The target is a YokE-like PH domain-containing protein, or possibly one domain of it.

Target sequence: MNPILTAAKQLLHKEEKILSTLKCSLTGYTITHKVPYPGMLLATNQRLLFFSQYKNTFIAEFDYEKILSIETKRRIFDKKIIFYYEDEYITLGYITSSNVEAFIDLLQRNSKTSTGL

Starting minibinder sequence: NIPVRAFRRLYRAGRRGNLTVEVKLKLILAIKAGSGKDARRMERSARDLVKDDPELKSMFDFMMADDQ

Here is the predicted structure of the unmutated complex.
């Protein structure tokens, strides 16, 4: 049972469908948040939504059309996804889901970006 | 064995009281990179570290669970 996914589904619009999900931590979204927050990233037919309930509820929404580039970086045990959104680099790390490559492909298609490296 | 060595270093840090969110996430990554008996043993040890803290246990369970 995934209570975080259940709670995140309550944030979806009536006709919004989840296309893919990724368990990860979001960093670099704001200057004041330097600790990685574990949560769920949902790629829907309408938007990219990050939802976390680790200490407090945290919600971040990203419009696909405002994603200007997507990069991946490989670390020893950790593959990171980095996307440039408006004026910020958003980093997704500590990815524990097995579908990371499929998720990146979907994100690229929906944002109409080319792969970084 | 790289995952086991990384886990051992992180486990020692956790036992000494340095169990930050980052250390916990790194422990999980090491477990998932391991295989067979090593992965199972690492997971049991990690669960022992978080057993008395409901928030840490909840985060561990969330991140360790297979996708549905």
């Amino acid at each position: 049972m995934n209570p975080i996914l259940t709670a995140a589904k309550q944030l979806l619009h009536k006709e919004e469908k989840i296309l893919s999900t990724l368990k990860c931590s979001l960093t670099g979204y704001t200057i004041t948040h330097k600790v990685p927050y574990p949560g769920m990233l949902l790629a829907t037919n309408q938007r990219l939504l990050f939802f976390s309930q680790y200490k407090n509820t945290f919600i971040a929404e990203f419009d696909y059309e405002k994603i200007l580039s997507i990069e991946t970086k490989r670390r020893i045990f950790d593959k990171k996804i980095i996307f440039y959104y408006e004026d910020e680099y958003i980093t997704l790390g500590y990815i524990t889901s097995s579908n990371v490559e499929a998720f990146i492909d979907l994100l690229q298609r929906n944002s109409k970006t080319s792969t970084g490296l | 064995n790289i995952p086991v060595r990384a886990f051992r270093r992180l486990y020692r840090a956790g036992r000494r009281g340095n169990l930050t969110v980052e250390v916990k996430l790194k422990l999980i990554l090491a477990i998932k990179a391991g295989s067979g008996k090593d992965a199972r043993r690492m997971e049991r040890s990690a669960r022992d570290l978080v057993k008395d803290d409901p928030e840490l246990k909840s985060m561990f369970d969330f991140m360790m669970a297979d996708d549905q």

All structures and binding effects described here come from computation, not from measurement.

## Step 1: L25I and L29V

Both mutations fall in the binder's helix 2, where L25 packs against target P36 and Y94, and L29 against target F77, D78 and Y94. If they were made, binding would probably be compromised. The variant has no reliable docked structure. Isoleucine and valine branch close to the backbone, so they may suit the helix less well or lack leucine's reach. The starting design remains the parent sequence.

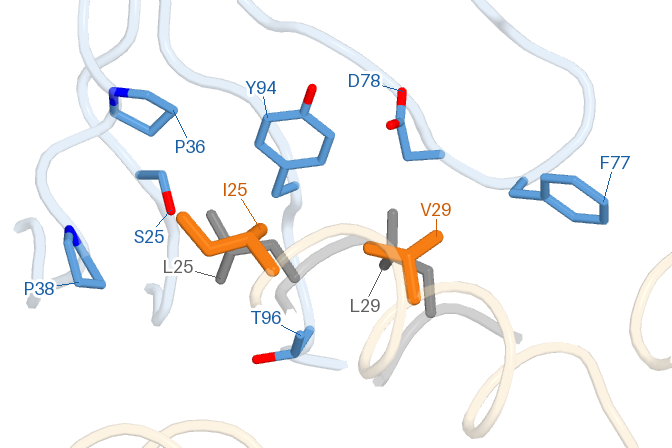
L29V and L25I near target P36, F77, D78 and Y94, with old side chains in gray, new ones in orange and target residues in blue. The close-ups each come from a single predicted structure, whose polar contacts are dashed; only those that persist from model to model count as bonds in the text.

## Step 2: I2L and L56Q

Binder I2, in helix 1, rests on target F77, while L56, in helix 4, only grazes target Y54. The variant is predicted to bind more tightly. L2 reaches target I76 as well as F77, and Q56 makes no lasting contact. Elsewhere, binder V21 gains target P38 and binder M63 gains target C24. Leucine may cover the hydrophobic loop better, though either mutation could be responsible. Both enter the parent sequence.

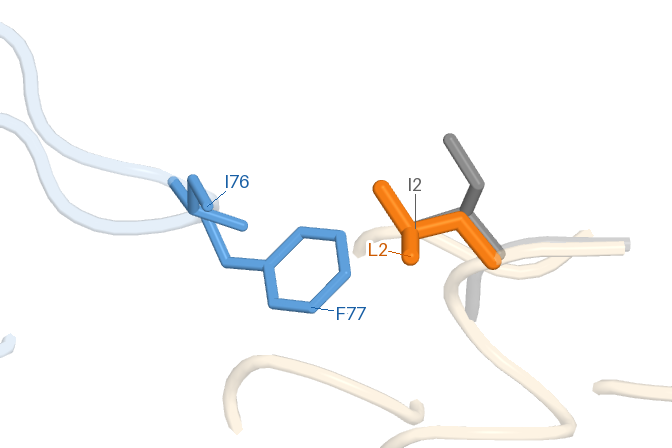
I2L beside target I76 and F77.

## Step 3: V21L and E55D

V21, in helix 2, contacts target P38 and Y54. E55, in helix 4, lies against target Y54 and K55 and hydrogen-bonds to the K55 backbone. With these mutations in place, the binder is expected to roughly match the parent sequence.

L21 keeps the same partners, but the shorter D55 only brushes Y54. Binder E22 and D67 lose hydrogen bonds to target Y94 and S97, and binder L25 leaves target P36. The contacts do not explain why these losses cost so little. Neither mutation is kept.

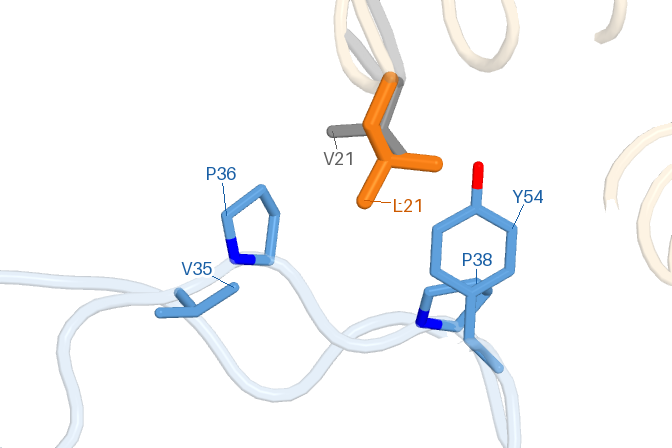
V21L near target P38 and Y54.

## Step 4: K24F and I28T

These helix 2 positions are peripheral: K24 skims target Y54, and I28 skims target T96. Mutating both would probably leave binding about the same. F24 finds no stable partner, and T28 stays marginal. Binder E22 loses its bond to target Y94, and binder M63 slips off target C24. An aromatic ring seems to offer little without a surface to rest on. The parent sequence stands.

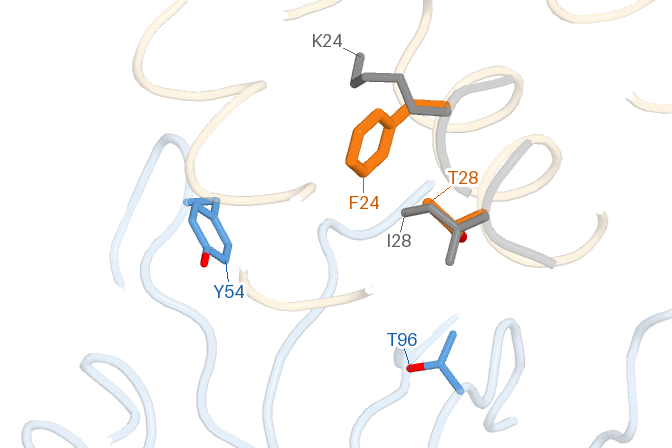
I28T and K24F with target T96 and Y54.

## Step 5: L2E and D66F

Binder L2 covers target I76 and F77, and D66, in the binder's closing loop, lightly touches target K23. This variant is predicted to bind far more loosely, and it is dropped. No dependable pose emerges. Glutamate puts a charge against a hydrophobic patch, while phenylalanine removes an acid near a lysine, and either could be costly.

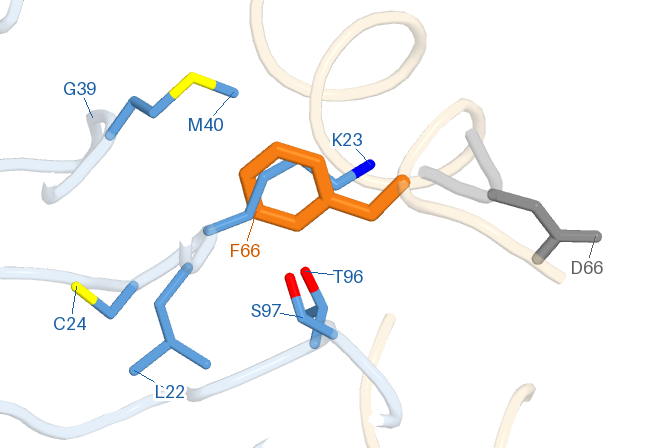
D66F near target K23, with the variant laid onto the earlier design's pose.

## Step 6: L29I and A33K

In helix 2, L29 contacts target F77, D78 and Y94, and A33 sits against F77. With this pair, the binder underperforms the parent sequence in the prediction. I29 holds F77 and Y94 but loses D78, while K33 still meets F77. Leucine's shape may matter beyond its hydrophobicity, or lysine may be awkward beside the ring. Both are set aside.

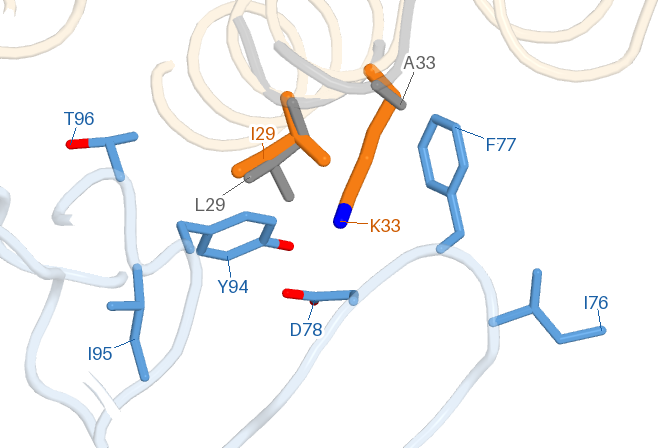
L29I and A33K near target F77, D78 and Y94.

## Step 7: F62Y and M63F

In helix 4, F62 packs against target N2, I4, K23, G39 and M40, and its backbone hydrogen-bonds to K23. M63 contacts target C24, P38 and T96, with a backbone hydrogen bond to T96. If both were mutated, binding would probably improve.

Y62 keeps most of that packing and the K23 bond, loses N2 in this model, and adds a hydrogen bond to the G39 backbone. F63 gives up the T96 bond but extends its packing to K23. The new hydroxyl may anchor one ring while the other fills more space, although their contributions cannot be separated. Both are carried forward.

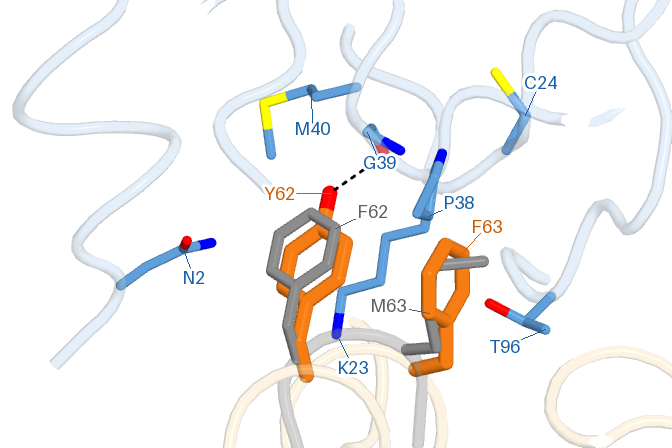
F62Y and M63F among target K23, C24, P38, G39, M40 and T96.

## Step 8: P3A and A6E

P3 and A6, in helix 1, both lean on target F77. The variant is expected to bind much like the parent sequence. A3 has only a faint contact, while E6 still packs on the ring, perhaps using its methylene groups and leaving its charge in solvent. Neither mutation is adopted.

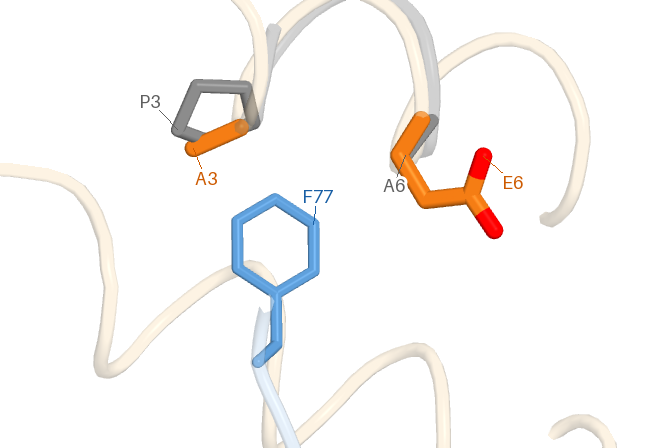
A6E and P3A beside target F77.

## Step 9: L29F and F63V

Binder L29 lies against target F77, D78 and Y94, and binder F63 against target K23, C24, P38 and T96. With both mutations, modelled binding falls far below that of the parent sequence, which is retained. The complex cannot be placed with confidence. A ring may crowd position 29, while valine may leave a gap at 63.

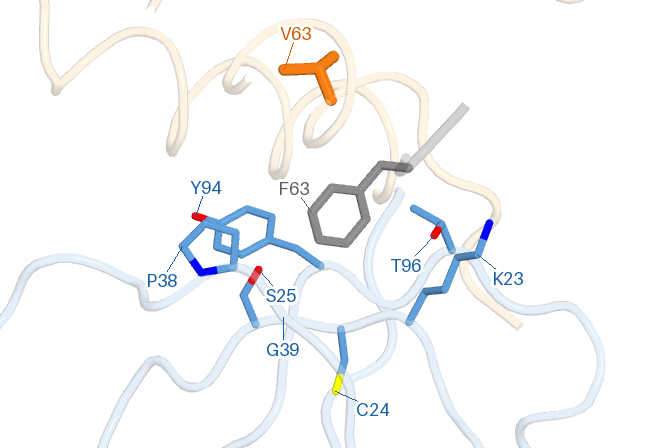
F63V near target K23, C24, P38 and T96, with the variant laid onto the earlier design's pose.

## Step 10: K24V and E55D

Binder K24 scarcely reaches target Y54. Binder E55 packs on target Y54 and K55 and bonds to the K55 backbone. Making these mutations would probably improve binding.

V24 has no consistent target contact, and D55 keeps the packing without the hydrogen bond, so the contacts offer no clear explanation. E55D brings no net gain in step 3, but both its partner mutation and the parent sequence differ there, so valine cannot be given the credit. Both join the parent sequence.

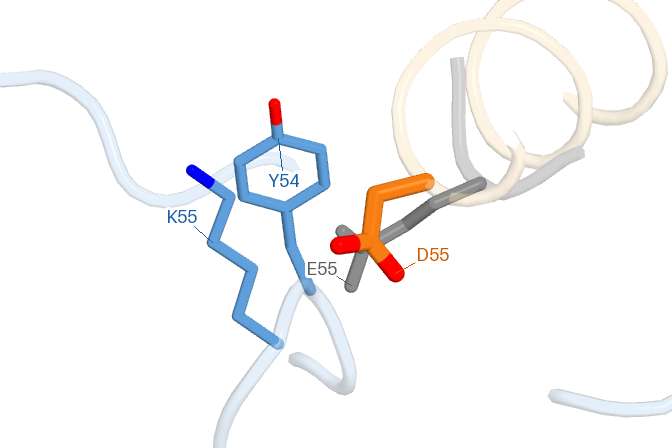
E55D beside target Y54 and K55.

## Step 11: I28E and F63L

Binder I28 sits at the fringe of target T96, while binder F63 packs on target K23, C24, P38 and T96. The predicted result is much looser binding, with no trustworthy pose. Leucine may fill the site less fully than a flat ring, and a charge at 28 could disturb the binder's own packing. The variant is discarded.

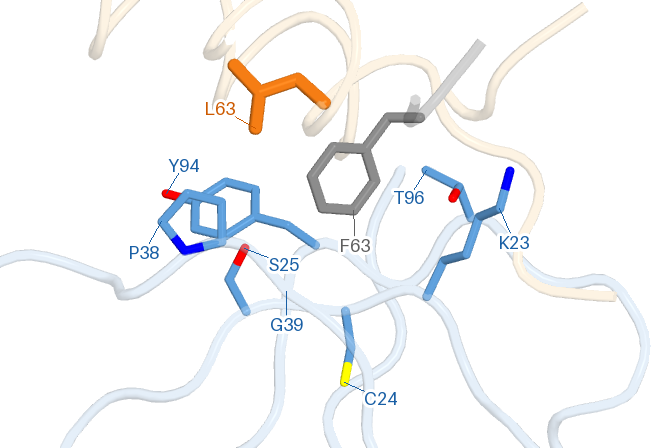
F63L near target C24, P38 and T96, with the variant laid onto the earlier design's pose.

## Step 12: I28L and Y62M

Binder I28 grazes target T96. Binder Y62 spans target N2, I4, K23, G39 and M40, with hydrogen bonds to K23 and the G39 backbone. So mutated, the binder is expected to underperform the parent sequence by a wide margin, and its placement is uncertain. Methionine has neither ring nor hydroxyl, making it the likelier cause, though I28L is not tested alone. Neither is kept.

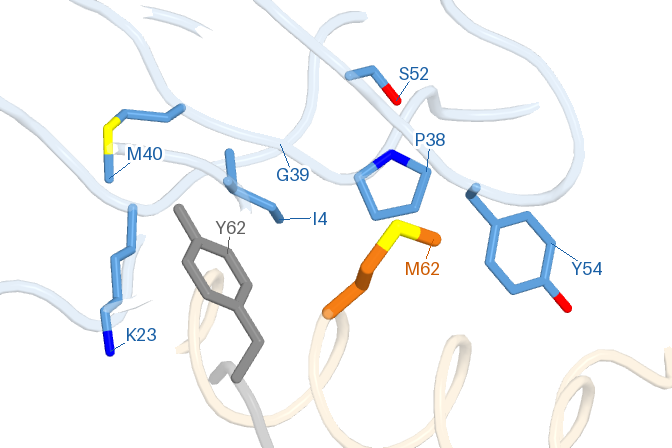
Y62M near target I4, K23, G39 and M40, with the variant laid onto the earlier design's pose.

## Step 13: D55I and F63V

In helix 4, D55 rests on target Y54 and K55, and F63 on target K23, C24, P38 and T96. These mutations would probably compromise binding. I55 keeps the same partners, but V63 retains only T96, suggesting that valine is too small for the site. Binder E22 gains target P36 and binder D67 bonds to target S97, apparently without making up the loss. The parent sequence is unchanged.

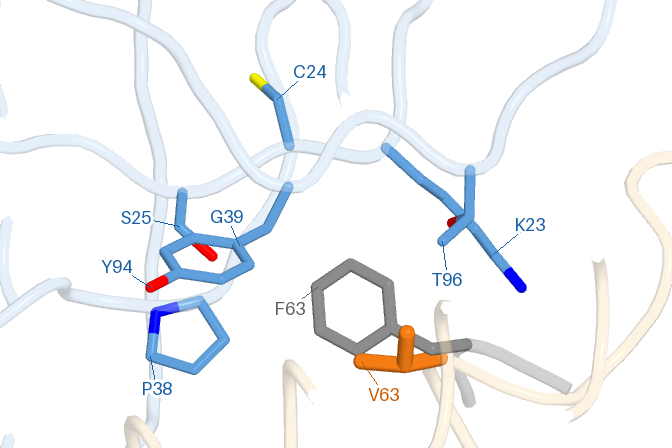
F63V with target K23, C24, P38 and T96.

## Step 14: L29Y and D55S

Binder L29 meets target F77, D78 and Y94, and binder D55 meets target Y54 and K55. The variant is computed to bind far more loosely, with no convincing pose, and is not carried forward. Tyrosine may be too bulky at 29, as phenylalanine may be in step 9. Serine also removes a negative charge near the target's lysine.

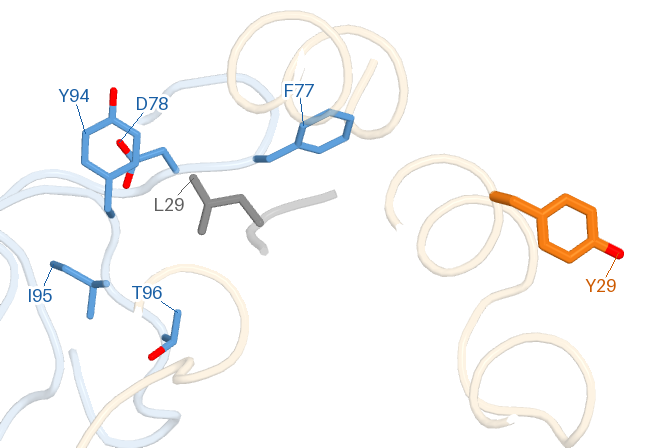
L29Y near target F77, D78 and Y94, with the variant laid onto the earlier design's pose.

## Step 15: A33V and F63Y

Binder A33 touches target F77, and binder F63 packs against target K23, C24, P38 and T96. With these mutations, predicted binding is weaker than for the parent sequence, which stays.

V33 still touches F77. Y63 keeps its packing and adds hydrogen bonds to target S25 and the backbones of target C24 and G39. Burying a hydroxyl means stripping away its water, which may cost more than those bonds repay. Alternatively, valine may crowd F77.

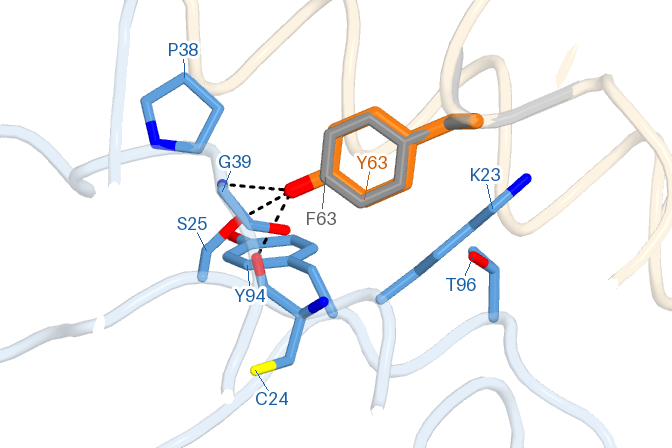
F63Y among target C24, S25, P38 and G39.

## Step 16: P3I and Q56Y

Binder P3 now only brushes target F77, as binder Q56 does target Y54. If both were mutated, binding would probably suffer. I3 remains marginal, Y56 packs on Y54, and binder D67 bonds to the target S98 backbone. However, binder L2 and A6 both lose F77. Replacing proline may shift helix 1, at a cost exceeding those gains. Both mutations are left out.

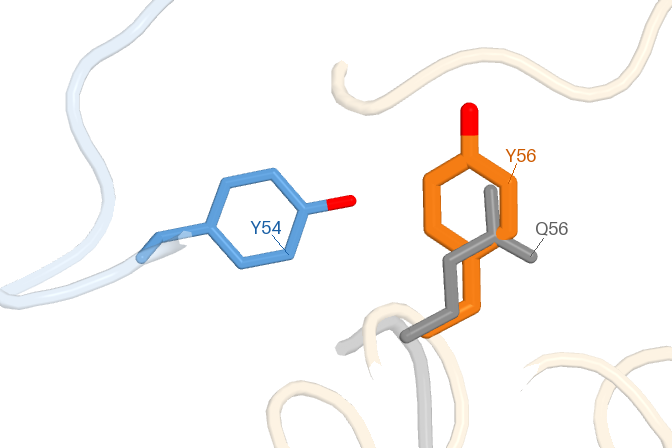
Q56Y beside target Y54.

## The resulting design

The best design comes from step 10 and carries I2L, K24V, E55D, L56Q, F62Y and M63F. It is predicted to bind far better than the starting design, with a confidently modelled interface.

Final sequence: NLPVRAFRRLYRAGRRGNLTVEVVLKLILAIKAGSGKDARRMERSARDLVKDDPDQKSMFDYFMADDQ

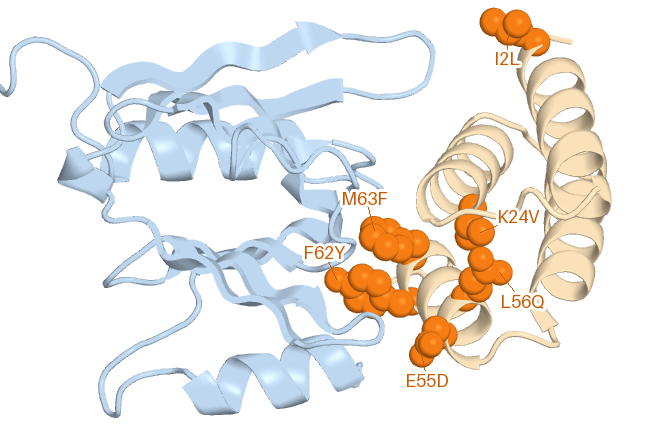
The whole final complex, with the target in pale blue, the binder in pale orange and side chains that differ from the start as orange spheres.

## What this target wants

The predictions favor neighboring aromatic residues in binder helix 4: tyrosine at 62, packing on target I4 and M40 and bonding to the G39 backbone, and phenylalanine at 63, against target K23, C24, P38 and T96. They also favor leucine at 29, between target F77 and Y94, and leucine at 2, on target I76 and F77, with small alanine at 33.

In the model, binder V21, L25 and M59 add hydrophobic cover over target P36, P38 and Y54. Polar support comes from binder E22 bonding to target Y94, D55 resting by target K55, and D67 forming a salt bridge with target K23.

The predictions argue against aliphatic replacements at 62 or 63, rings or β-branched residues at 29, and new hydrogen bonds or contacts taken as gains in themselves. Because every step pairs its mutations, these preferences are inferences, best supported at 29 and 63, where several variants point the same way.